The target is an N-acetyltransferase from Erysipelotrichaceae.

Target sequence: MIREVEEKDPRQIYEIYSYYVNHSTAIFDLVPLSFERFCDSLKPVLGRYPFYVAEREEKILGYAYAHAAFSKEAYRFCAELTIYFLPGDHHGMAKGLYDAIERALYEQGCRWLISCITDSNAESIAFHEKLGFAYGGNLPSCGLKFGAWHGVYWYRKMLNTNAGEWIDFCDLHEKRPA

Starting minibinder sequence: SKEALIKELEAAYDAVDEVTTFLSREINKYALKVKQDPGNEEAKAKVESLKKQLDKYMAIRFAISDKIFDLIRKAD

Backbone model:
Amino acid sequence: MIREVEEKDPRQIYEIYSYYVNHSTAIFDLVPLSFERFCDSLKPVLGRYPFYVAEREEKILGYAYAHAAFSKEAYRFCAELTIYFLPGDHHGMAKGLYDAIERALYEQGCRWLISCITDSNAESIAFHEKLGFAYGGNLPSCGLKFGAWHGVYWYRKMLNTNAGEWIDFCDLHEKRPA
Amino acid sequence: SKEALIKELEAAYDAVDEVTTFLSREINKYALKVKQDPGNEEAKAKVESLKKQLDKYMAIRFAISDKIFDLIRKAD
Repeated sequence: MIREVEEKDPRQIYEIYSYYVNHSTAIFDLVPLSFERFCDSLKPVLGRYPFYVAEREEKILGYAYAHAAFSKEAYRFCAELTIYFLPGDHHGMAKGLYDAIERALYEQGCRWLISCITDSNAESIAFHEKLGFAYGGNLPSCGLKFGAWHGVYWYRKMLNTNAGEWIDFCDLHEKRPA
Repeated sequence: SKEALIKELEAAYDAVDEVTTFLSREINKYALKVKQDPGNEEAKAKVESLKKQLDKYMAIRFAISDKIFDLIRKAD
């Protein structure tokens, strides 16, 4: 099932994060944050942005959340996606997990959703293209990890397209004024 | 008690997390040595040895996380 993150979830989420830091270039951390620091890094997300998990057979298979794409307040309409699954069979849950994030961000007034994808990560690129993200630029050879240079691609998707009529961005579950 | 067992497992998780963090730093250090000197067979062997150790400790840490998740999830 796809559900919002709960108090019991952080250690299983961290296992997925830590796996990708240690075994891939999908995350550019050289060394995983400690579990305590990882939990601290999620505090700005909790209560403001959507954070969902994919749970099957009493185990978290994947997680996704959004966070501020840029620090300045004028950019509050722009979010960045984080989405990861344990290696192996996702049981078709990746799209459903993404859809929960997108729906929440749309209702919150988000206009742009972006992803930063390592340029060799063909699976992630294909996943984002299938979800309707468009290529938005690159920075080759920008990160050094595992003794090699890696580049990134930015992918982007516009969620709220009406430039003339807009709603202000609000925190997750915040009740909008009438 | 269930709460006491969870606290002990959380402490064990944190201790193993310190070990996995240390191993990740060592792997990154020796991988950089290999990039700077690709003929350094000692550093290459060290990277492989450290990766095997990391996988073992990550498996232990994951098992602890699974037990904590189950204990918190189940109503009693």

However plausible they look, the structures and binding effects described here are computed predictions, not measurements.

## Glu10Asp

Glu10Asp, in the binder's first helix, gives a far poorer predicted binder than the starting design, which remains the parent. Glu10 lies against target Arg11 and forms a salt bridge with it. Aspartate keeps the charge but may be too short to reach, although the variant has no reliable model to confirm this.

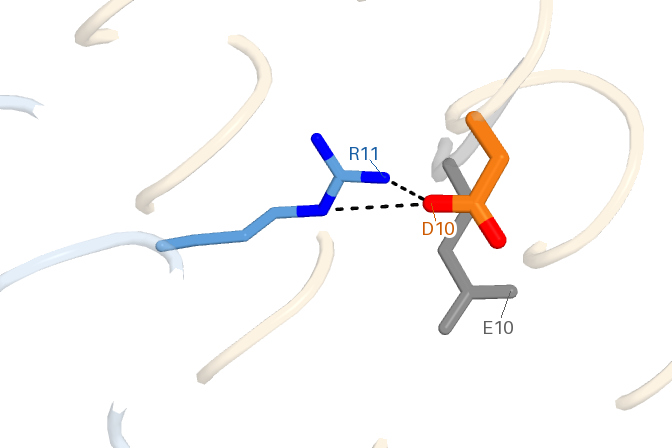
Glu10Asp beside target Arg11, with the old side chain in gray, the new one in orange and target residues in blue. Throughout, dashed lines are the polar contacts of just the one model drawn; the text counts only contacts that most of the models share.

## Ser65Asn

In the second helix, Ser65Asn is expected to hurt badly. The parent's small serine rests against target Arg11. A larger amide may crowd this spot, but the variant cannot be placed on the target with confidence.

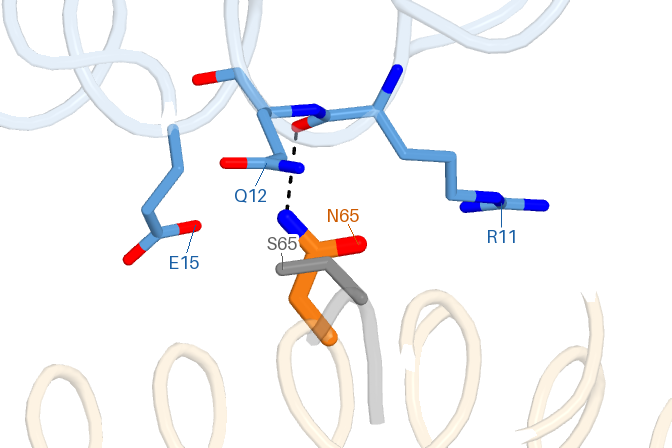
Ser65Asn with target Arg11, Gln12 and Glu15.

## Met58Gln

Met58Gln is a much poorer predicted binder. From the second helix, Met58 stretches across target Ser18, Tyr19, Asn22 and His23. Glutamine's contacts are uncertain, but its polar amide is probably less suited to covering this helical surface than methionine's hydrophobic chain.

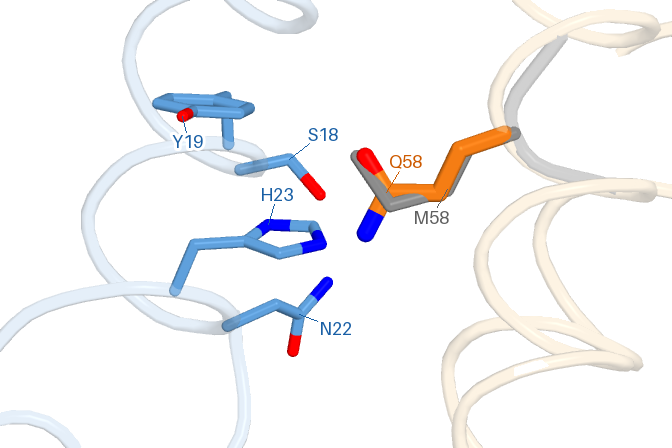
Met58Gln, overlaid on the parent's pose, with target Ser18, Tyr19, Asn22 and His23.

## Glu10Tyr

Glu10Tyr is expected to hurt. No dependable pose emerges, but a neutral ring cannot keep the salt bridge to target Arg11. Together with the aspartate result, this suggests that both charge and reach matter here.

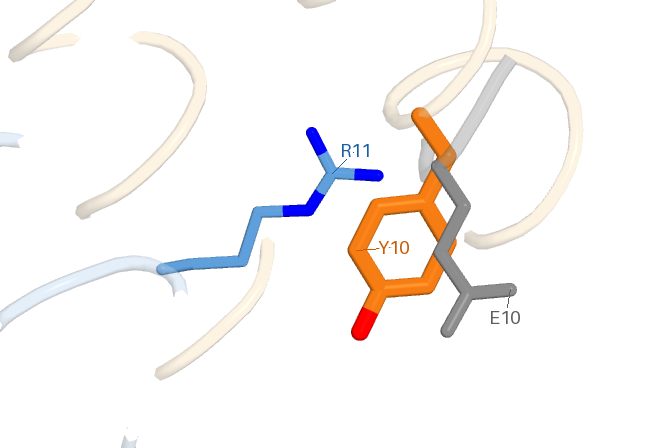
Glu10Tyr next to target Arg11.

## Arg61Trp

Arg61Trp leaves predicted binding about the same and is not kept. Arg61, in the second helix, touches target Tyr14, forms a salt bridge with Glu15 and hydrogen-bonds to Ser18. Tryptophan lies against the same residues without those polar bonds.

Elsewhere, binder Glu10 loses target Arg11 and binder Tyr13 loses target Phe35, while binder Thr21 gains target Val31 and binder Ile27 and Asn28 engage target Phe146. The gains may simply offset the losses.

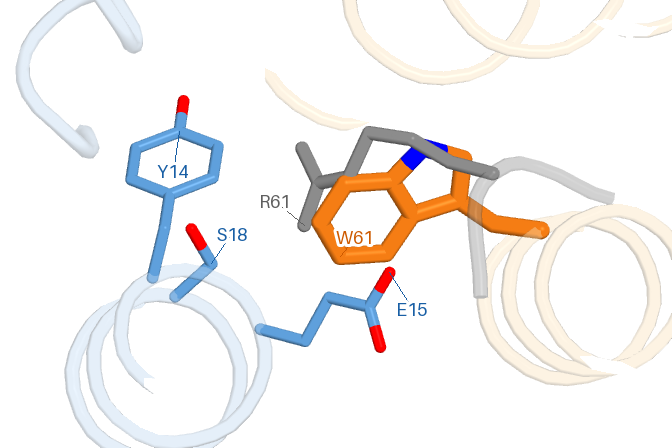
Arg61Trp with target Tyr14, Glu15 and Ser18.

## Phe69Gln

Phe69Gln makes a poorer predicted binder. Late in the second helix, Phe69 sits among target Lys8, Gln12 and Ile60. Glutamine presumably offers too little nonpolar surface to replace the ring, though its placement is unresolved.

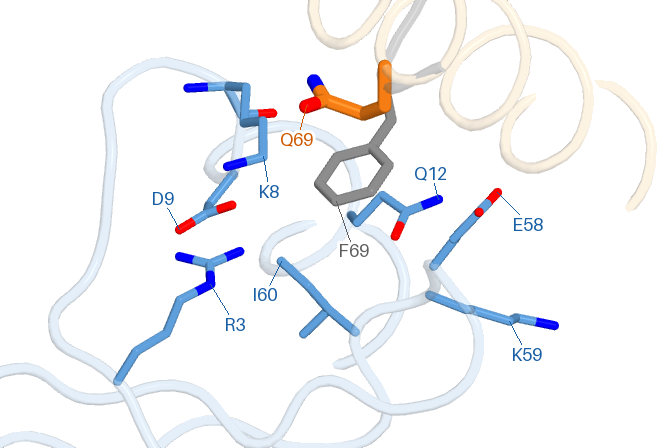
Phe69Gln, superimposed on the parent's pose, with target residues including Lys8, Gln12 and Ile60.

## Thr21Gln

Thr21Gln is a far better predicted binder and becomes the parent. Threonine, in the first helix, only grazes target Val31 and Pro32. Glutamine hydrogen-bonds to the backbone of Pro32 and Leu33 in that loop and rests against Ser34. Its extra reach likely explains the gain, which comes even though binder Met58 loses contact with target Ser18.

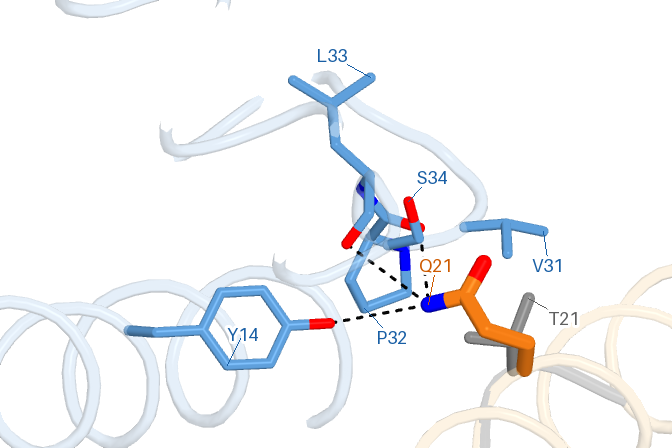
Thr21Gln with target Tyr14 and the loop from Val31 to Ser34.

## Phe62Met

Phe62Met is expected to help, and it joins Gln21 in the parent. Both side chains lean from the second helix onto target Glu15, so the direct contact does not explain the difference. Flexible methionine may let its neighbors settle: binder Ser65 trades target Arg11 for Glu15 and a hydrogen bond to Gln12, and binder Phe69 now reaches target Glu55.

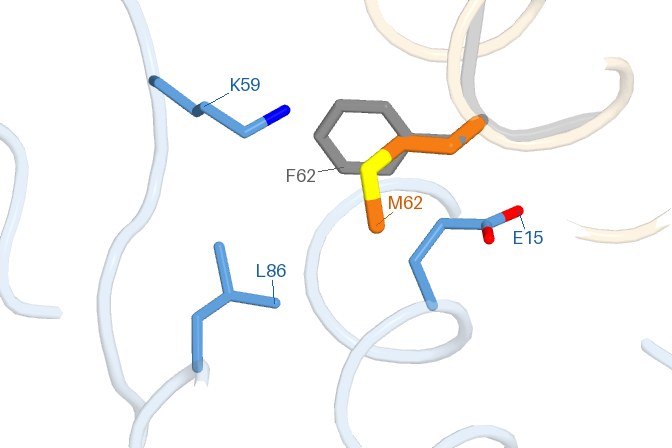
Phe62Met with target Glu15, Lys59 and Leu86.

## Tyr13Phe

Tyr13Phe yields a poorer predicted binder than this new parent. In the first helix, Tyr13 contacts target Arg11, Tyr14, Glu15 and Phe35, with a hydrogen bond to Glu15. Phenylalanine keeps the others but loses Glu15, which points to a useful role for the hydroxyl. The bond between binder Ser65 and target Gln12 also disappears.

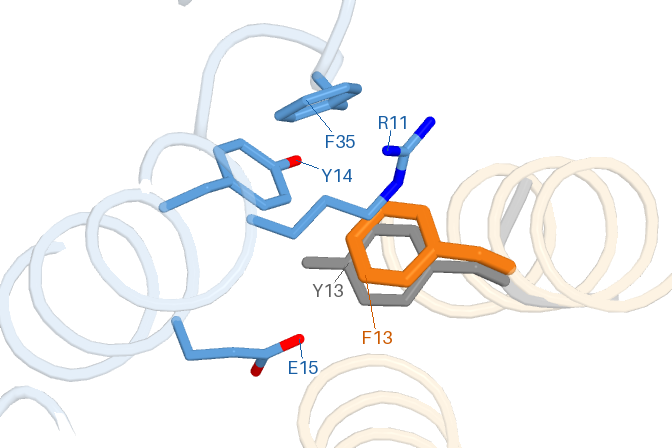
Tyr13Phe among target Arg11, Tyr14, Glu15 and Phe35.

## Ser65Ile

Ser65Ile is expected to hurt severely. Isoleucine touches target Arg11 and Glu15 but cannot make serine's hydrogen bond to Gln12. Binder Asp66 loses its own bond to Gln12, and the salt bridge with target Arg11 shifts from binder Glu10 to Asp14. Since polar asparagine also fares badly here, size is a likely common cause.

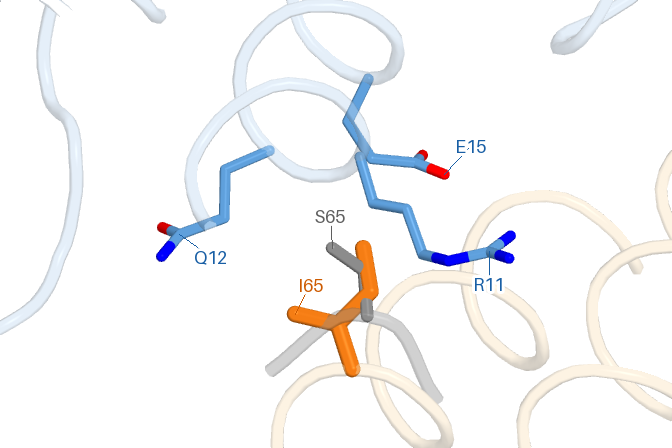
Ser65Ile with target Arg11, Gln12 and Glu15.

## Tyr13Leu

With Tyr13Leu, the design is a far poorer predicted binder. Leucine lacks both the hydroxyl that bonds to target Glu15 and the ring that meets Arg11, Tyr14 and Phe35. There is no trustworthy pose, but the milder penalty for phenylalanine suggests that the ring has value of its own.

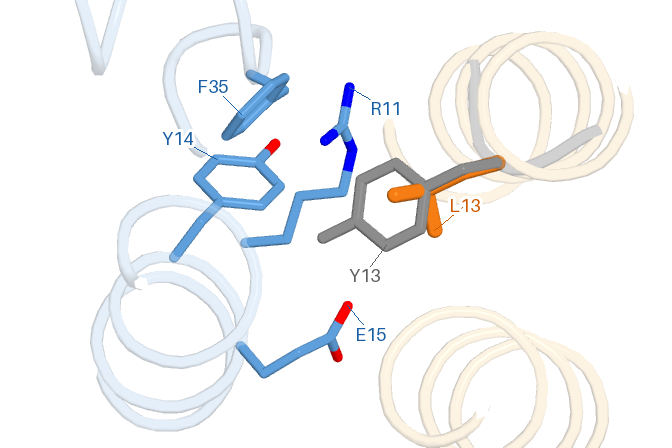
Tyr13Leu, overlaid on the parent's pose, with target Arg11, Tyr14, Glu15 and Phe35.

## Phe69Tyr

Phe69Tyr gives a better predicted binder and is carried forward with Gln21 and Met62. The ring still lies against target Lys8, Gln12, Glu58 and Ile60, while the added hydroxyl hydrogen-bonds to Arg3 and Glu55 on the target's strands. Tyrosine seems to suit a site that offers both packing surface and charged partners. Farther away, binder Lys35 gains a hydrogen bond to the backbone of target Gly147.

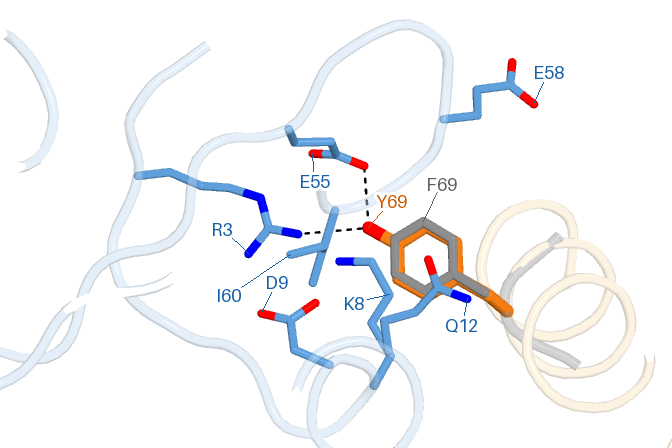
Phe69Tyr with target residues including Arg3, Lys8, Gln12, Glu55 and Ile60.

## Lys35Val

Lys35Val makes little predicted difference, so the parent keeps lysine. At the end of the first helix, Lys35 touches target Leu144 and Gly147 and bonds to the latter's backbone. Valine retains only the packing against Gly147, which implies that the other interactions add little.

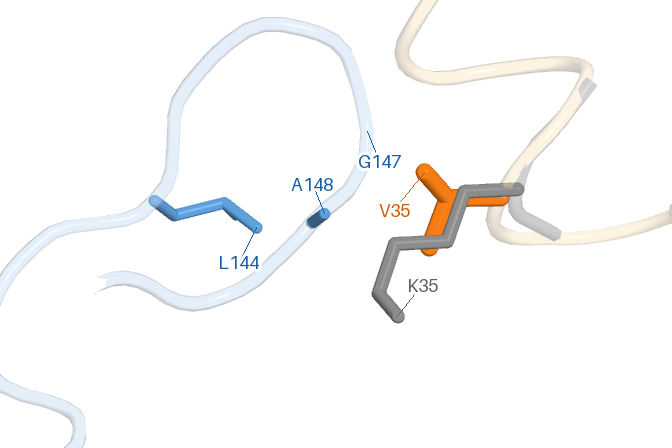
Lys35Val near target Leu144, Gly147 and Ala148.

## Tyr69Leu

Tyr69Leu is expected to hurt. Of tyrosine's target partners, leucine keeps only Lys8, and the hydrogen bonds to Arg3 and Glu55 are gone. Binder Ser65 and Asp66 also lose their bonds to target Gln12. Hydrophobicity alone appears insufficient here without the span of an aromatic ring.

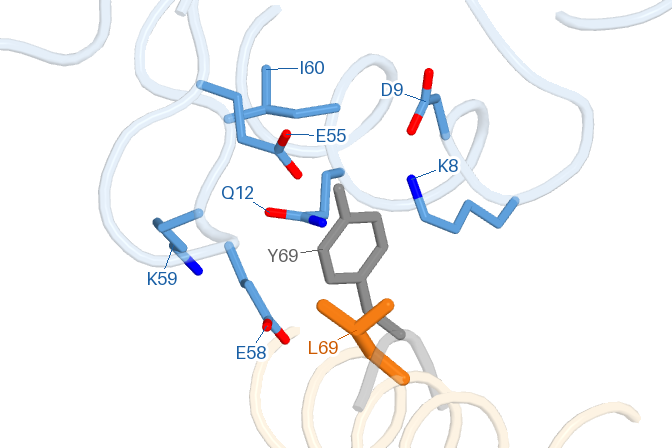
Tyr69Leu with target residues including Lys8, Gln12, Glu55 and Ile60.

## Asp17His

Asp17His is a poorer predicted binder. Midway along the first helix, Asp17 hydrogen-bonds to target Tyr14 and the backbone of Phe35. Histidine keeps the Tyr14 bond and touches target Ser34, but gives up the backbone bond. Its bulk may also disturb its neighbors, since binder Tyr13 loses target Tyr14 and Phe35, and binder Gln21 loses Ser34.

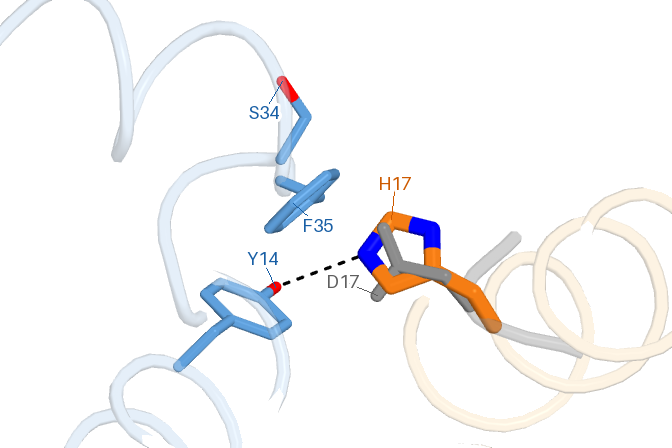
Asp17His with target Tyr14, Ser34 and Phe35.

## Lys35His

Lys35His is expected to be roughly neutral and is not adopted. Histidine preserves both the packing and the backbone hydrogen bond at target Gly147 while losing Leu144. As with valine, the position looks tolerant.

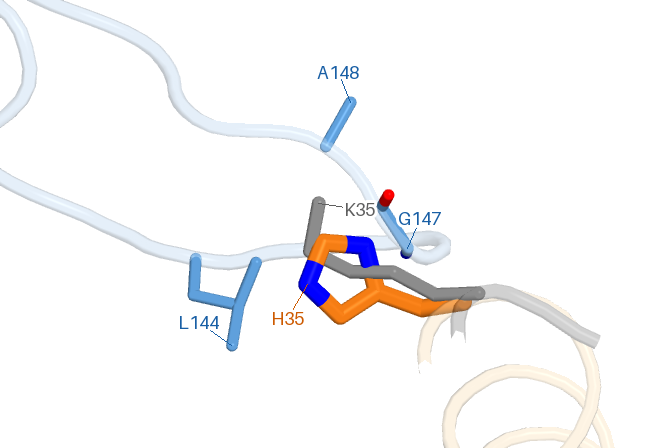
Lys35His near target Leu144, Gly147 and Ala148.

## The resulting design

The best design carries Thr21Gln/Phe62Met/Phe69Tyr. It is a far better predicted binder than the start, with a confidently modelled interface.

Final sequence: SKEALIKELEAAYDAVDEVTQFLSREINKYALKVKQDPGNEEAKAKVESLKKQLDKYMAIRMAISDKIYDLIRKAD

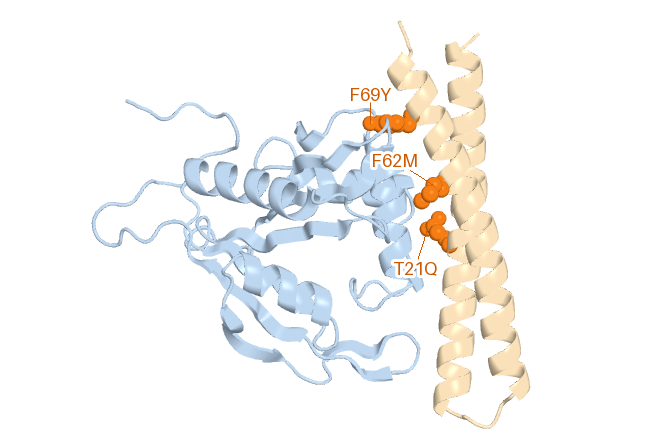
The final complex, with the target in pale blue, the binder in pale orange and the side chains changed by Thr21Gln/Phe62Met/Phe69Tyr as orange spheres.

## What the predictions favor

On the binder's first helix, the predictions favor glutamate at position 10 for target Arg11, tyrosine at 13 for ring packing and a bond to target Glu15, and aspartate at 17 for target Tyr14 and the Phe35 backbone. Glutamine at 21 brings the largest gain, apparently by reaching the target loop around Ser34. Its backbone hydrogen bonds are absent from the final model, so they are less certain than the preference itself.

On the second helix, they favor methionine at 58 against target Tyr19, Asn22 and His23, methionine at 62 beside target Glu15, and a small serine at 65 near target Gln12. Position 69 does best with tyrosine, whose ring meets target Ile60 while its hydroxyl bonds to Arg3 and Glu55. Binder position 35 tolerates valine or histidine, and 61 tolerates tryptophan in the starting design.

The substitutions to avoid on the binder are those that shorten or neutralize Glu10, enlarge Asp17 or Ser65, make Met58 polar, or strip the ring or hydroxyl from Tyr13 or Tyr69.